A nanobody against the Pol polyprotein of transposon TNT 1-94

The starting design is a nanobody that sits with all three CDR loops against a mostly helical face of its target, a sequence from the retrovirus-related Pol polyprotein of transposon TNT 1-94, from flowering plants. Every structure and binding effect described here is computed, not measured.

Target: MTTKFEIQKFDRTNSFTLWQVKMRAVLTQQGLQKALLGKEKMPDSLTAEQKEEIDDKALTAIQLCLSDEVLREVLDEKTAAGLWLKLESLYMTKSLTNKLYLKQGLFILRMAEGTSM

Starting design: DVQLVESGGGLVQAGGSLRVSCAASGRLSWKYTLGWFRQAPGKEREFVAAILWFLDYAYYADSVKGRFTISRDSAKNTVYLQMNSLKPEDTAVYYCAAARRILYDGSPDEDEYDYWGQGTQVTVSS

Predicted complex (target, then binder):
């Protein structure tokens, strides 16, 4: 059985990517992870009321794990998916990491071609 | 309405452990926050711990952090406070309380709680 764990609030001083992994784990433990994809992507077997409750719970859980400073920047988000995307927009360096990996891959390919025997 | 009934109090020696329980009557909404407060003789009632009903996420007063653990059992509609490494200073009447909303701070004011139990006495002898 999983022991109770403490999630450090995201406050811009800690890793957003690591915080995201832990936050997703909490949501998955509670069966709320589907809210991150948006209500329209939840199973059709759920009623509209059930989808809204899952969304409300996920939204609340994410907000609880943000510092007051970060929460104030995203208070206007009304859905878990919207909040999740907004946080990624503000704090994730998604393109830089991918661009560096692609450049590293291209460099490796050039070295392989130049040294190919 | 929700009624709260504490149990499990008693006399224990310093360094010992005790678990108190709070049984809730009626269905608890997912938005409820449940907490423990305590009142020592001649002192104001003070916050001990709280837990969100839908999410196993807990808050603790600094004086009990690392020694006390709050938990919940949704099947039994019950909240527990496991008290370890007890000190004479922990002697108090322990009250269970419930709020009908999510309490976001780590040291909620007792005025934010809607329902209260009658308390259970915990006495820690030196």
């Amino acid at each position: 059985m999983t022991t109770k764990f403490e999630i450090q609030k995201f406050d811009r001083t800690n890793s957003f990517t690591l915080w995201q992994v832990k936050m997703r784990a909490v949501l998955t433990q509670q069966g709320l992870q589907k809210a991150l994809l948006g209500k329209e992507k939840m199973p059709d077997s759920l009623t509209a009321e059930q989808k809204e409750e899952i969304d409300d719970k996920a939204l609340t859980a994410i907000q609880l794990c943000l510092s007051d400073e970060v929460l104030r920047e995203v208070l206007d988000e009304k859905t878990a998916a919207g909040l999740w995307l907004k946080l990624e927009s503000l704090y994730m360096t998604k393109s830089l990491t991918n661009k560096l990996y692609l450049k590293q891959g291209l460099f490796i390919l050039r070295m392989a071609e130049g040294t190919s025997m | 309405d929700v009624q709260l009934v504490e149990s499990g109090g008693g006399l224990v020696q310093a360094g010992g452990s005790l678990r108190v329980s709070c049984a809730a009557s009626g269905r608890l909404s997912w938005k409820y926050t449940l907490g423990w407060f305590r009142q020592a003789p001649g002192k104001e009632r003070e916050f001990v711990a709280a837990i969100l009903w839908f999410l196993d996420y807990a808050y603790y007063a600094d004086s009990v952090k690392g020694r006390f653990t709050i938990s919940r059992d949704s099947a039994k509609n019950t909240v527990y406070l496991q008290m370890n490494s007890l000190k004479p200073e922990d002697t108090a009447v322990y009250y269970c309380a419930a709020a009908r909303r999510i309490l976001y701070d780590g040291s909620p004011d007792e005025d934010e709680y809607d329902y209260w139990g009658q308390g259970t006495q915990v006495t820690v002898s030196s």

Residues are numbered sequentially along each chain, not by an antibody scheme. In CDR1, W30 lies against target E53, D56 and K57. In CDR2, L52 touches target L64, F54 rests on target K57 and T60, L55 meets target Q30 and A61, and the binder's own D56 forms a salt bridge with target K4. In CDR3, I102 and Y104 both contact target T60, with Y104 also reaching target L64. All mutations are in the binder.

The first design carries F54V and I102F, a pair predicted to be detrimental to binding. It has no reliable pose, so its contacts are unknown. Both original side chains touch target T60, and shrinking one while enlarging the other may spoil the fit around it.

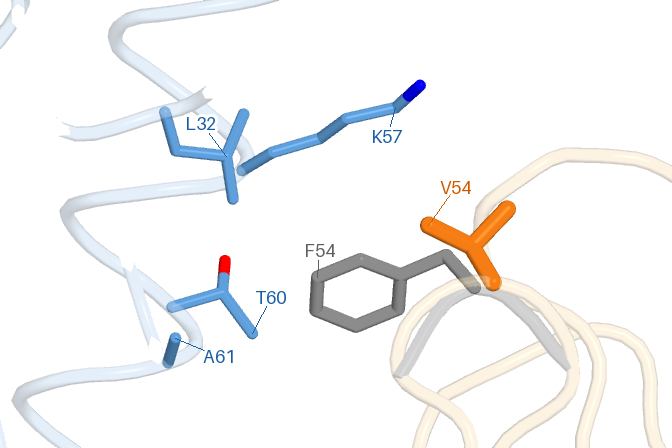
F54V, overlaid on the earlier pose near target K57, T60 and A61, with the old side chain gray, the new one orange and target residues blue. Dashes in these pictures mark polar contacts in a single prediction; the text counts only contacts that most of the models share.

With L55T and A58S, the next design is probably a weaker binder than the start, and its placement is uncertain. A58 has no lasting target contact, but threonine at 55 offers less nonpolar surface than the leucine that meets target Q30 and A61, which may be the cost.

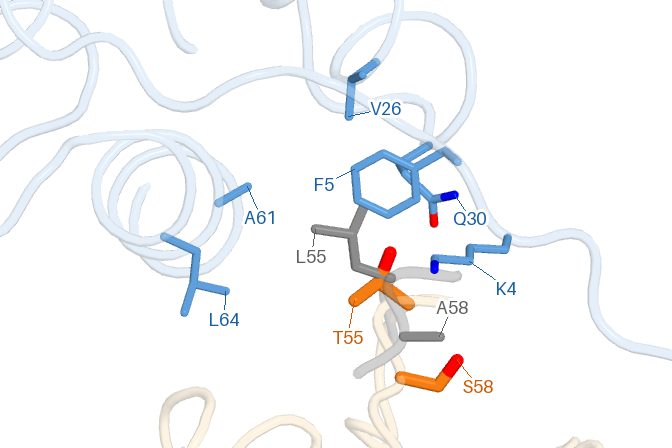
L55T and A58S near target V26, Q30 and A61.

The predicted result of L55I, I102V and Y104R is greatly improved binding. Where tyrosine only rested on the surface, R104 keeps the contact with target L64, hydrogen-bonds to the backbone of target Q63 and forms a salt bridge with target D68. Arginine suits such a spot, with a stem that can cover a leucine and a charged tip that can reach an acid. I55 keeps target Q30 and trades A61 for F5, while V102 and the unchanged F54 both gain target L64. The credit cannot be divided, and all three mutations are carried forward in the best design so far.

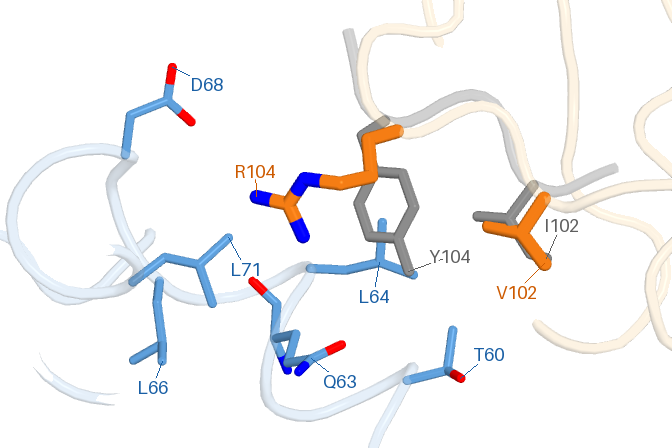
Y104R and I102V with target T60, Q63, L64 and D68.

Against that design, F54Y with Y59I likely loses on binding by a wide margin, and no dependable pose emerges. F54 lies against target K57, T60, A61 and L64, where an added hydroxyl may lack room or a partner. Y59 only grazes target L64, though its replacement could also matter.

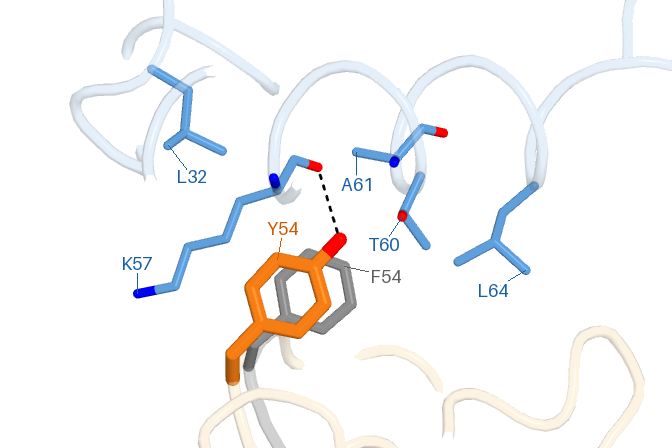
F54Y with target K57, T60, A61 and L64.

For binding, W30R with R104S is predicted to be strongly detrimental, and the binder cannot be placed with confidence. Serine is too short and lacks the charge to replace the bridge from R104 to target D68. Arginine at 30 might seem to suit the acidic target E53 and D56, but it gives up the broad ring and brings a positive charge near target K57.

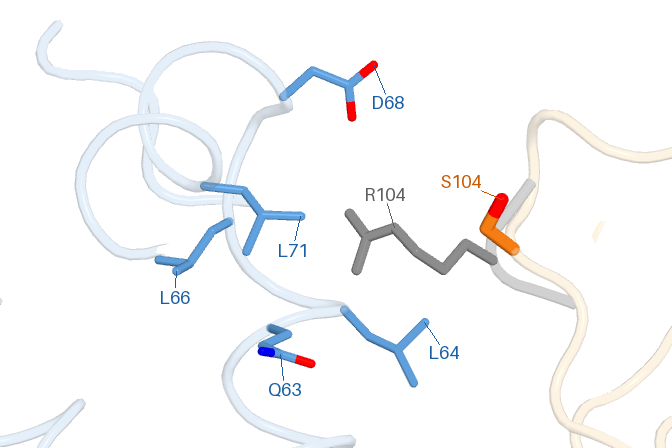
R104S, overlaid on the earlier pose near target Q63, L64 and D68.

The design with K31A, Y59S and R104A is probably a much weaker binder than the best so far, again without a trustworthy pose. The alanines remove the side chains that form salt bridges, from K31 to target D56 and from R104 to target D68. That seems a likelier cause than losing the light touch of Y59.

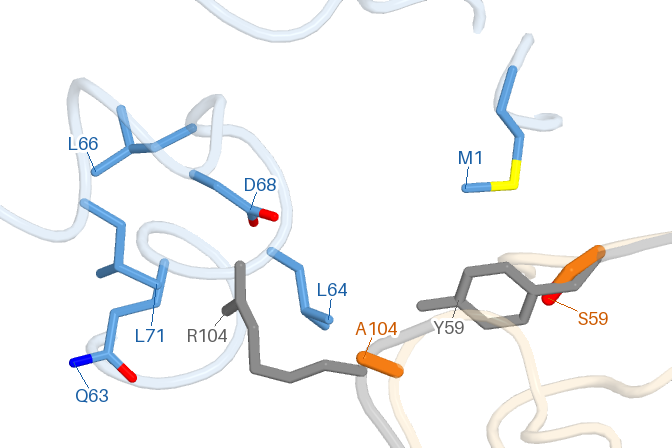
R104A and Y59S, overlaid on the earlier pose near target M1, L64 and D68.

W30Y and V102A together give much poorer predicted binding. Y30 keeps the tryptophan's partners and even adds a hydrogen bond to target D56. A102, however, loses target T60, and F54 loses target L64. Looser packing in the middle of the site may outweigh the new bond, although the smaller ring at 30 could contribute.

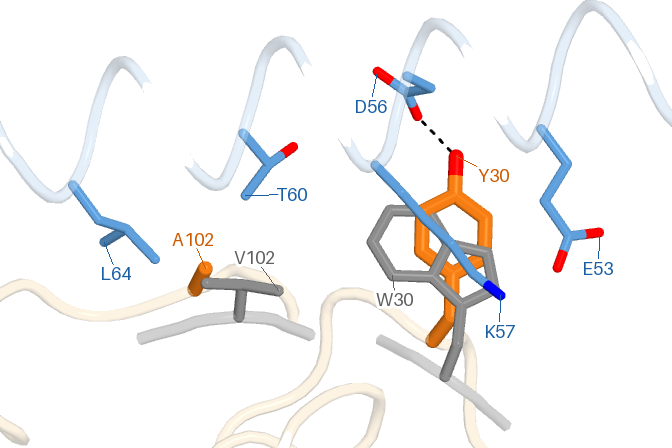
W30Y and V102A with target E53, D56, K57, T60 and L64.

Against the best design so far, Y57F with A58T likely wins on binding. Y57 contacts target F5 and L64, whereas F57 lies against target V26, L64 and C65. Removing the hydroxyl plausibly lets the ring settle into this nonpolar patch, even as L52 loses its hold on target L64 and I55 loses target F5. T58 makes no lasting contact, but an indirect contribution is possible. Both mutations are kept.

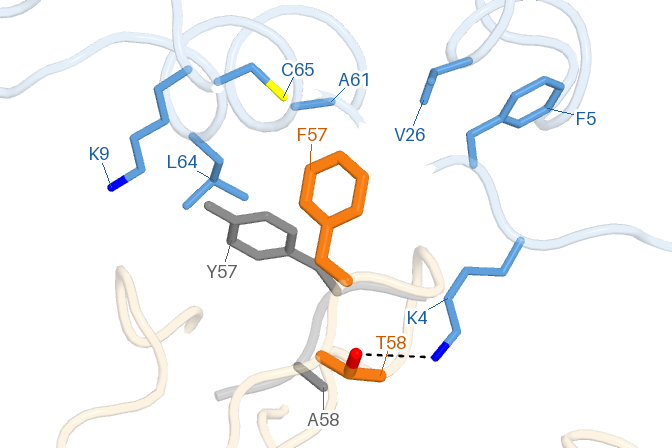
Y57F and A58T with target F5, V26, L64 and C65.

Restoring three starting residues through I55L, F57Y and R104Y is predicted to be strongly detrimental. The pose shifts, and Y57 hydrogen-bonds to the backbone of target L64 but loses V26 and C65. In the best design so far, R104 bonds to the backbone of target Q63 and L66 and pairs with D68, despite the like charge of target K9 nearby. Y104 manages a hydrogen bond to Q63 but no salt bridge. D105 also loses its bridge to target K9, and V102 its contact with target L64.

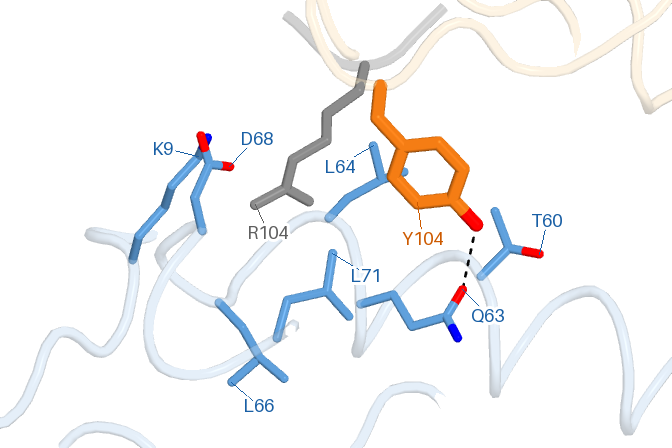
R104Y with target K9, Q63, L66 and D68.

With I55L and Y59Q, the design is probably a weaker binder than the best so far. Leucine meets target Q30 just as isoleucine does, and Q59 gives up only a glancing contact. The more telling change may be that F57 slips off target V26 and C65, suggesting that its seating depends on its CDR2 neighbors.

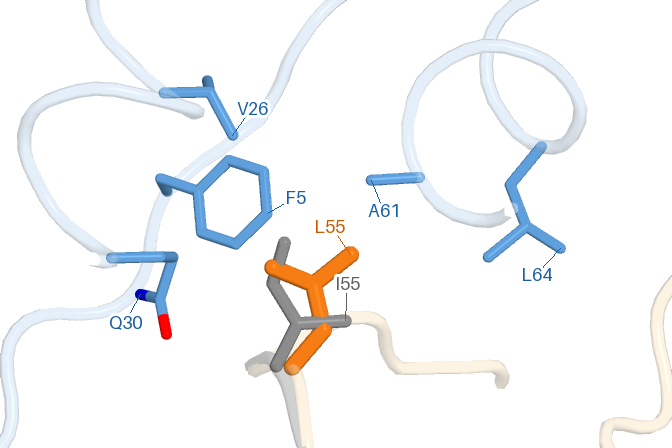
I55L with target V26, Q30 and A61.

The expected result of I55L with R104Y is much poorer binding. L55 keeps target Q30 and adds A61, but Y104 retains only target L64, without the backbone bonds or the salt bridge. The previous design also has I55L and suffers less, which points to the loss of arginine as the main cost.

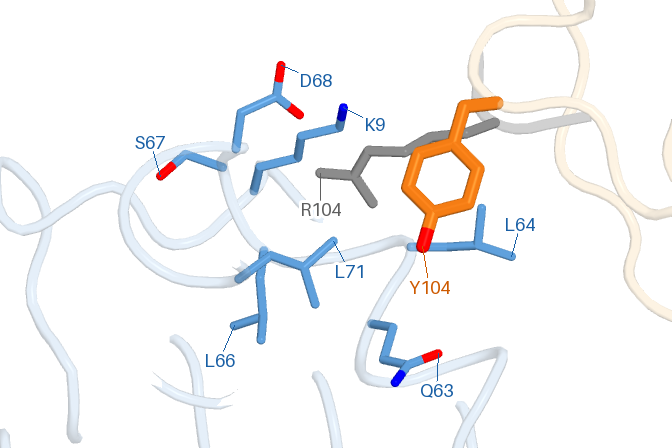
R104Y with target Q63, L64, L66 and D68.

Against the best design so far, W30E, L52V and F57I likely lose heavily on binding, and no reliable pose is found. Glutamate puts a negative charge beside target E53 and D56, while isoleucine may not span target V26, L64 and C65 as the ring does. L52 only brushes the target, so its change is harder to interpret.

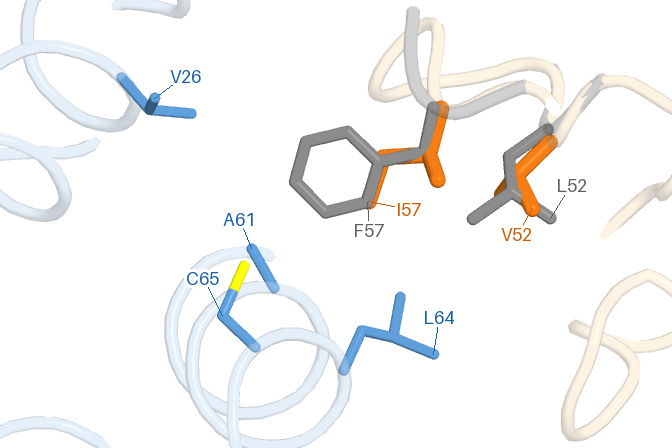
F57I and L52V, overlaid on the earlier pose near target V26, L64 and C65.

For binding, I55H with R104L is predicted to be detrimental. L104 keeps target L64 but none of arginine's polar bonds. H55 leaves target Q30 for T60, A61 and L64 and hydrogen-bonds to the backbone of target K57. Meanwhile F54, F57 and V102 lose target T60, V26 and L64, respectively. The histidine's new contacts may explain why the setback is smaller than in the other designs that replace R104.

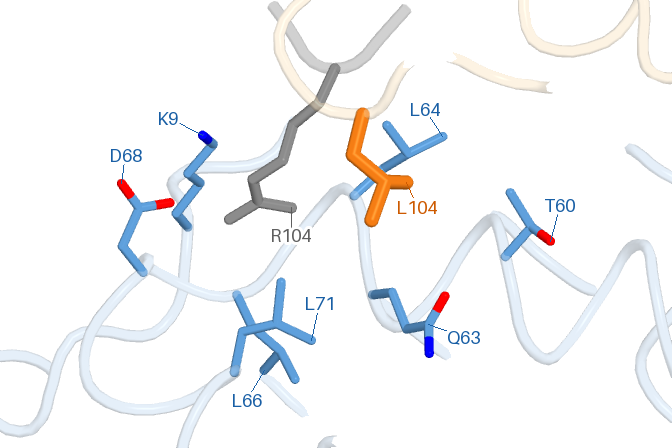
R104L with target Q63, L64, L66 and D68.

The design with F57Y, R101Y and V102A is probably a much weaker binder than the best so far. Y57 again exchanges target V26 and C65 for a hydrogen bond to the backbone of L64. A102 loses target L64 and scarcely reaches T60, while neither residue at 101 holds a target contact. As with the earlier V102A design, an added hydrogen bond does not seem to repay lost packing.

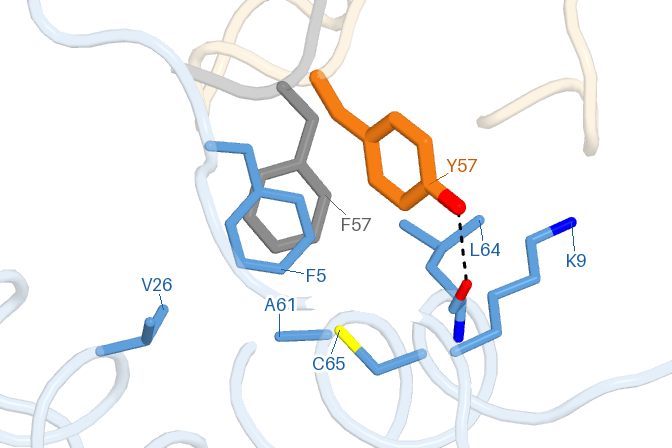
F57Y with target V26, L64 and C65.

L34M and R100P together give improved predicted binding, and both are kept. Neither position has a lasting target contact before or after, so the contacts do not explain the gain. Methionine might repack the binder's interior, or proline might stiffen CDR3, but both ideas are conjecture.

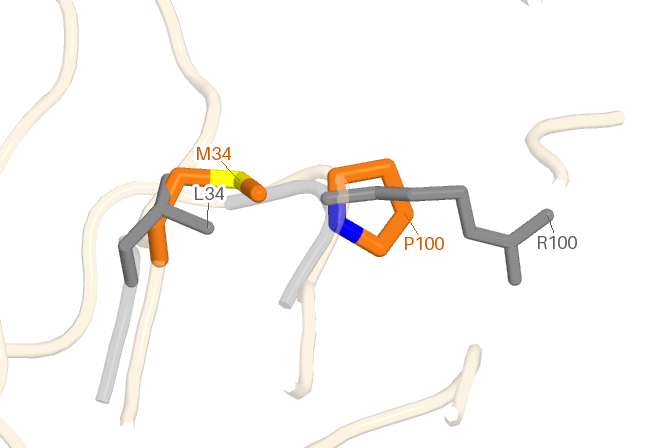
L34M and R100P, with no target residue close enough to be drawn.

This design is the best overall, with a confidently modelled interface and far better predicted binding than the start. It carries L34M, L55I, Y57F, A58T, R100P, I102V and Y104R.

Final design: DVQLVESGGGLVQAGGSLRVSCAASGRLSWKYTMGWFRQAPGKEREFVAAILWFIDFTYYADSVKGRFTISRDSAKNTVYLQMNSLKPEDTAVYYCAAAPRVLRDGSPDEDEYDYWGQGTQVTVSS

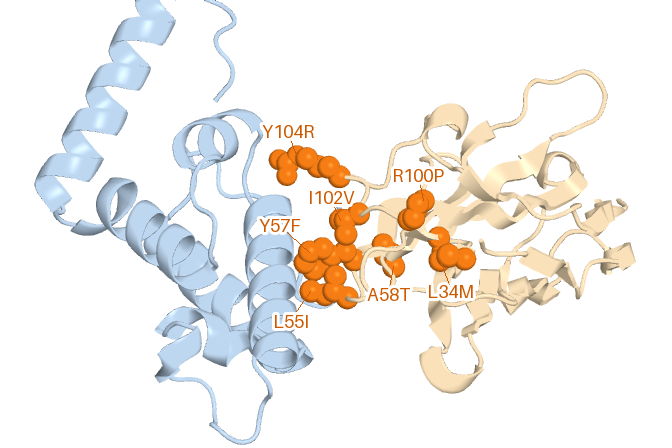
The whole final complex, with the target pale blue, the binder pale orange and side chains that differ from the start as orange spheres.

The predictions favor a binder that covers the helical surface around target T60 and L64 with nonpolar side chains and pairs charges at its edges. Binder F54 and V102 fill the center, F57 reaches target V26 and C65, I55 meets target Q30, and the broad ring of W30 lies across target E53, D56 and K57. Position 104 appears to need arginine's reach and charge to engage target D68 and the backbone of Q63 and L66, while binder D56 and D105 pair with target K4 and K9. The predictions disfavor designs that replace R104, shrink 102 to alanine, put a charge at 30, or exchange either phenylalanine for tyrosine or a branched side chain. Because every design changes several residues at once, these preferences are inferred from combinations of mutations.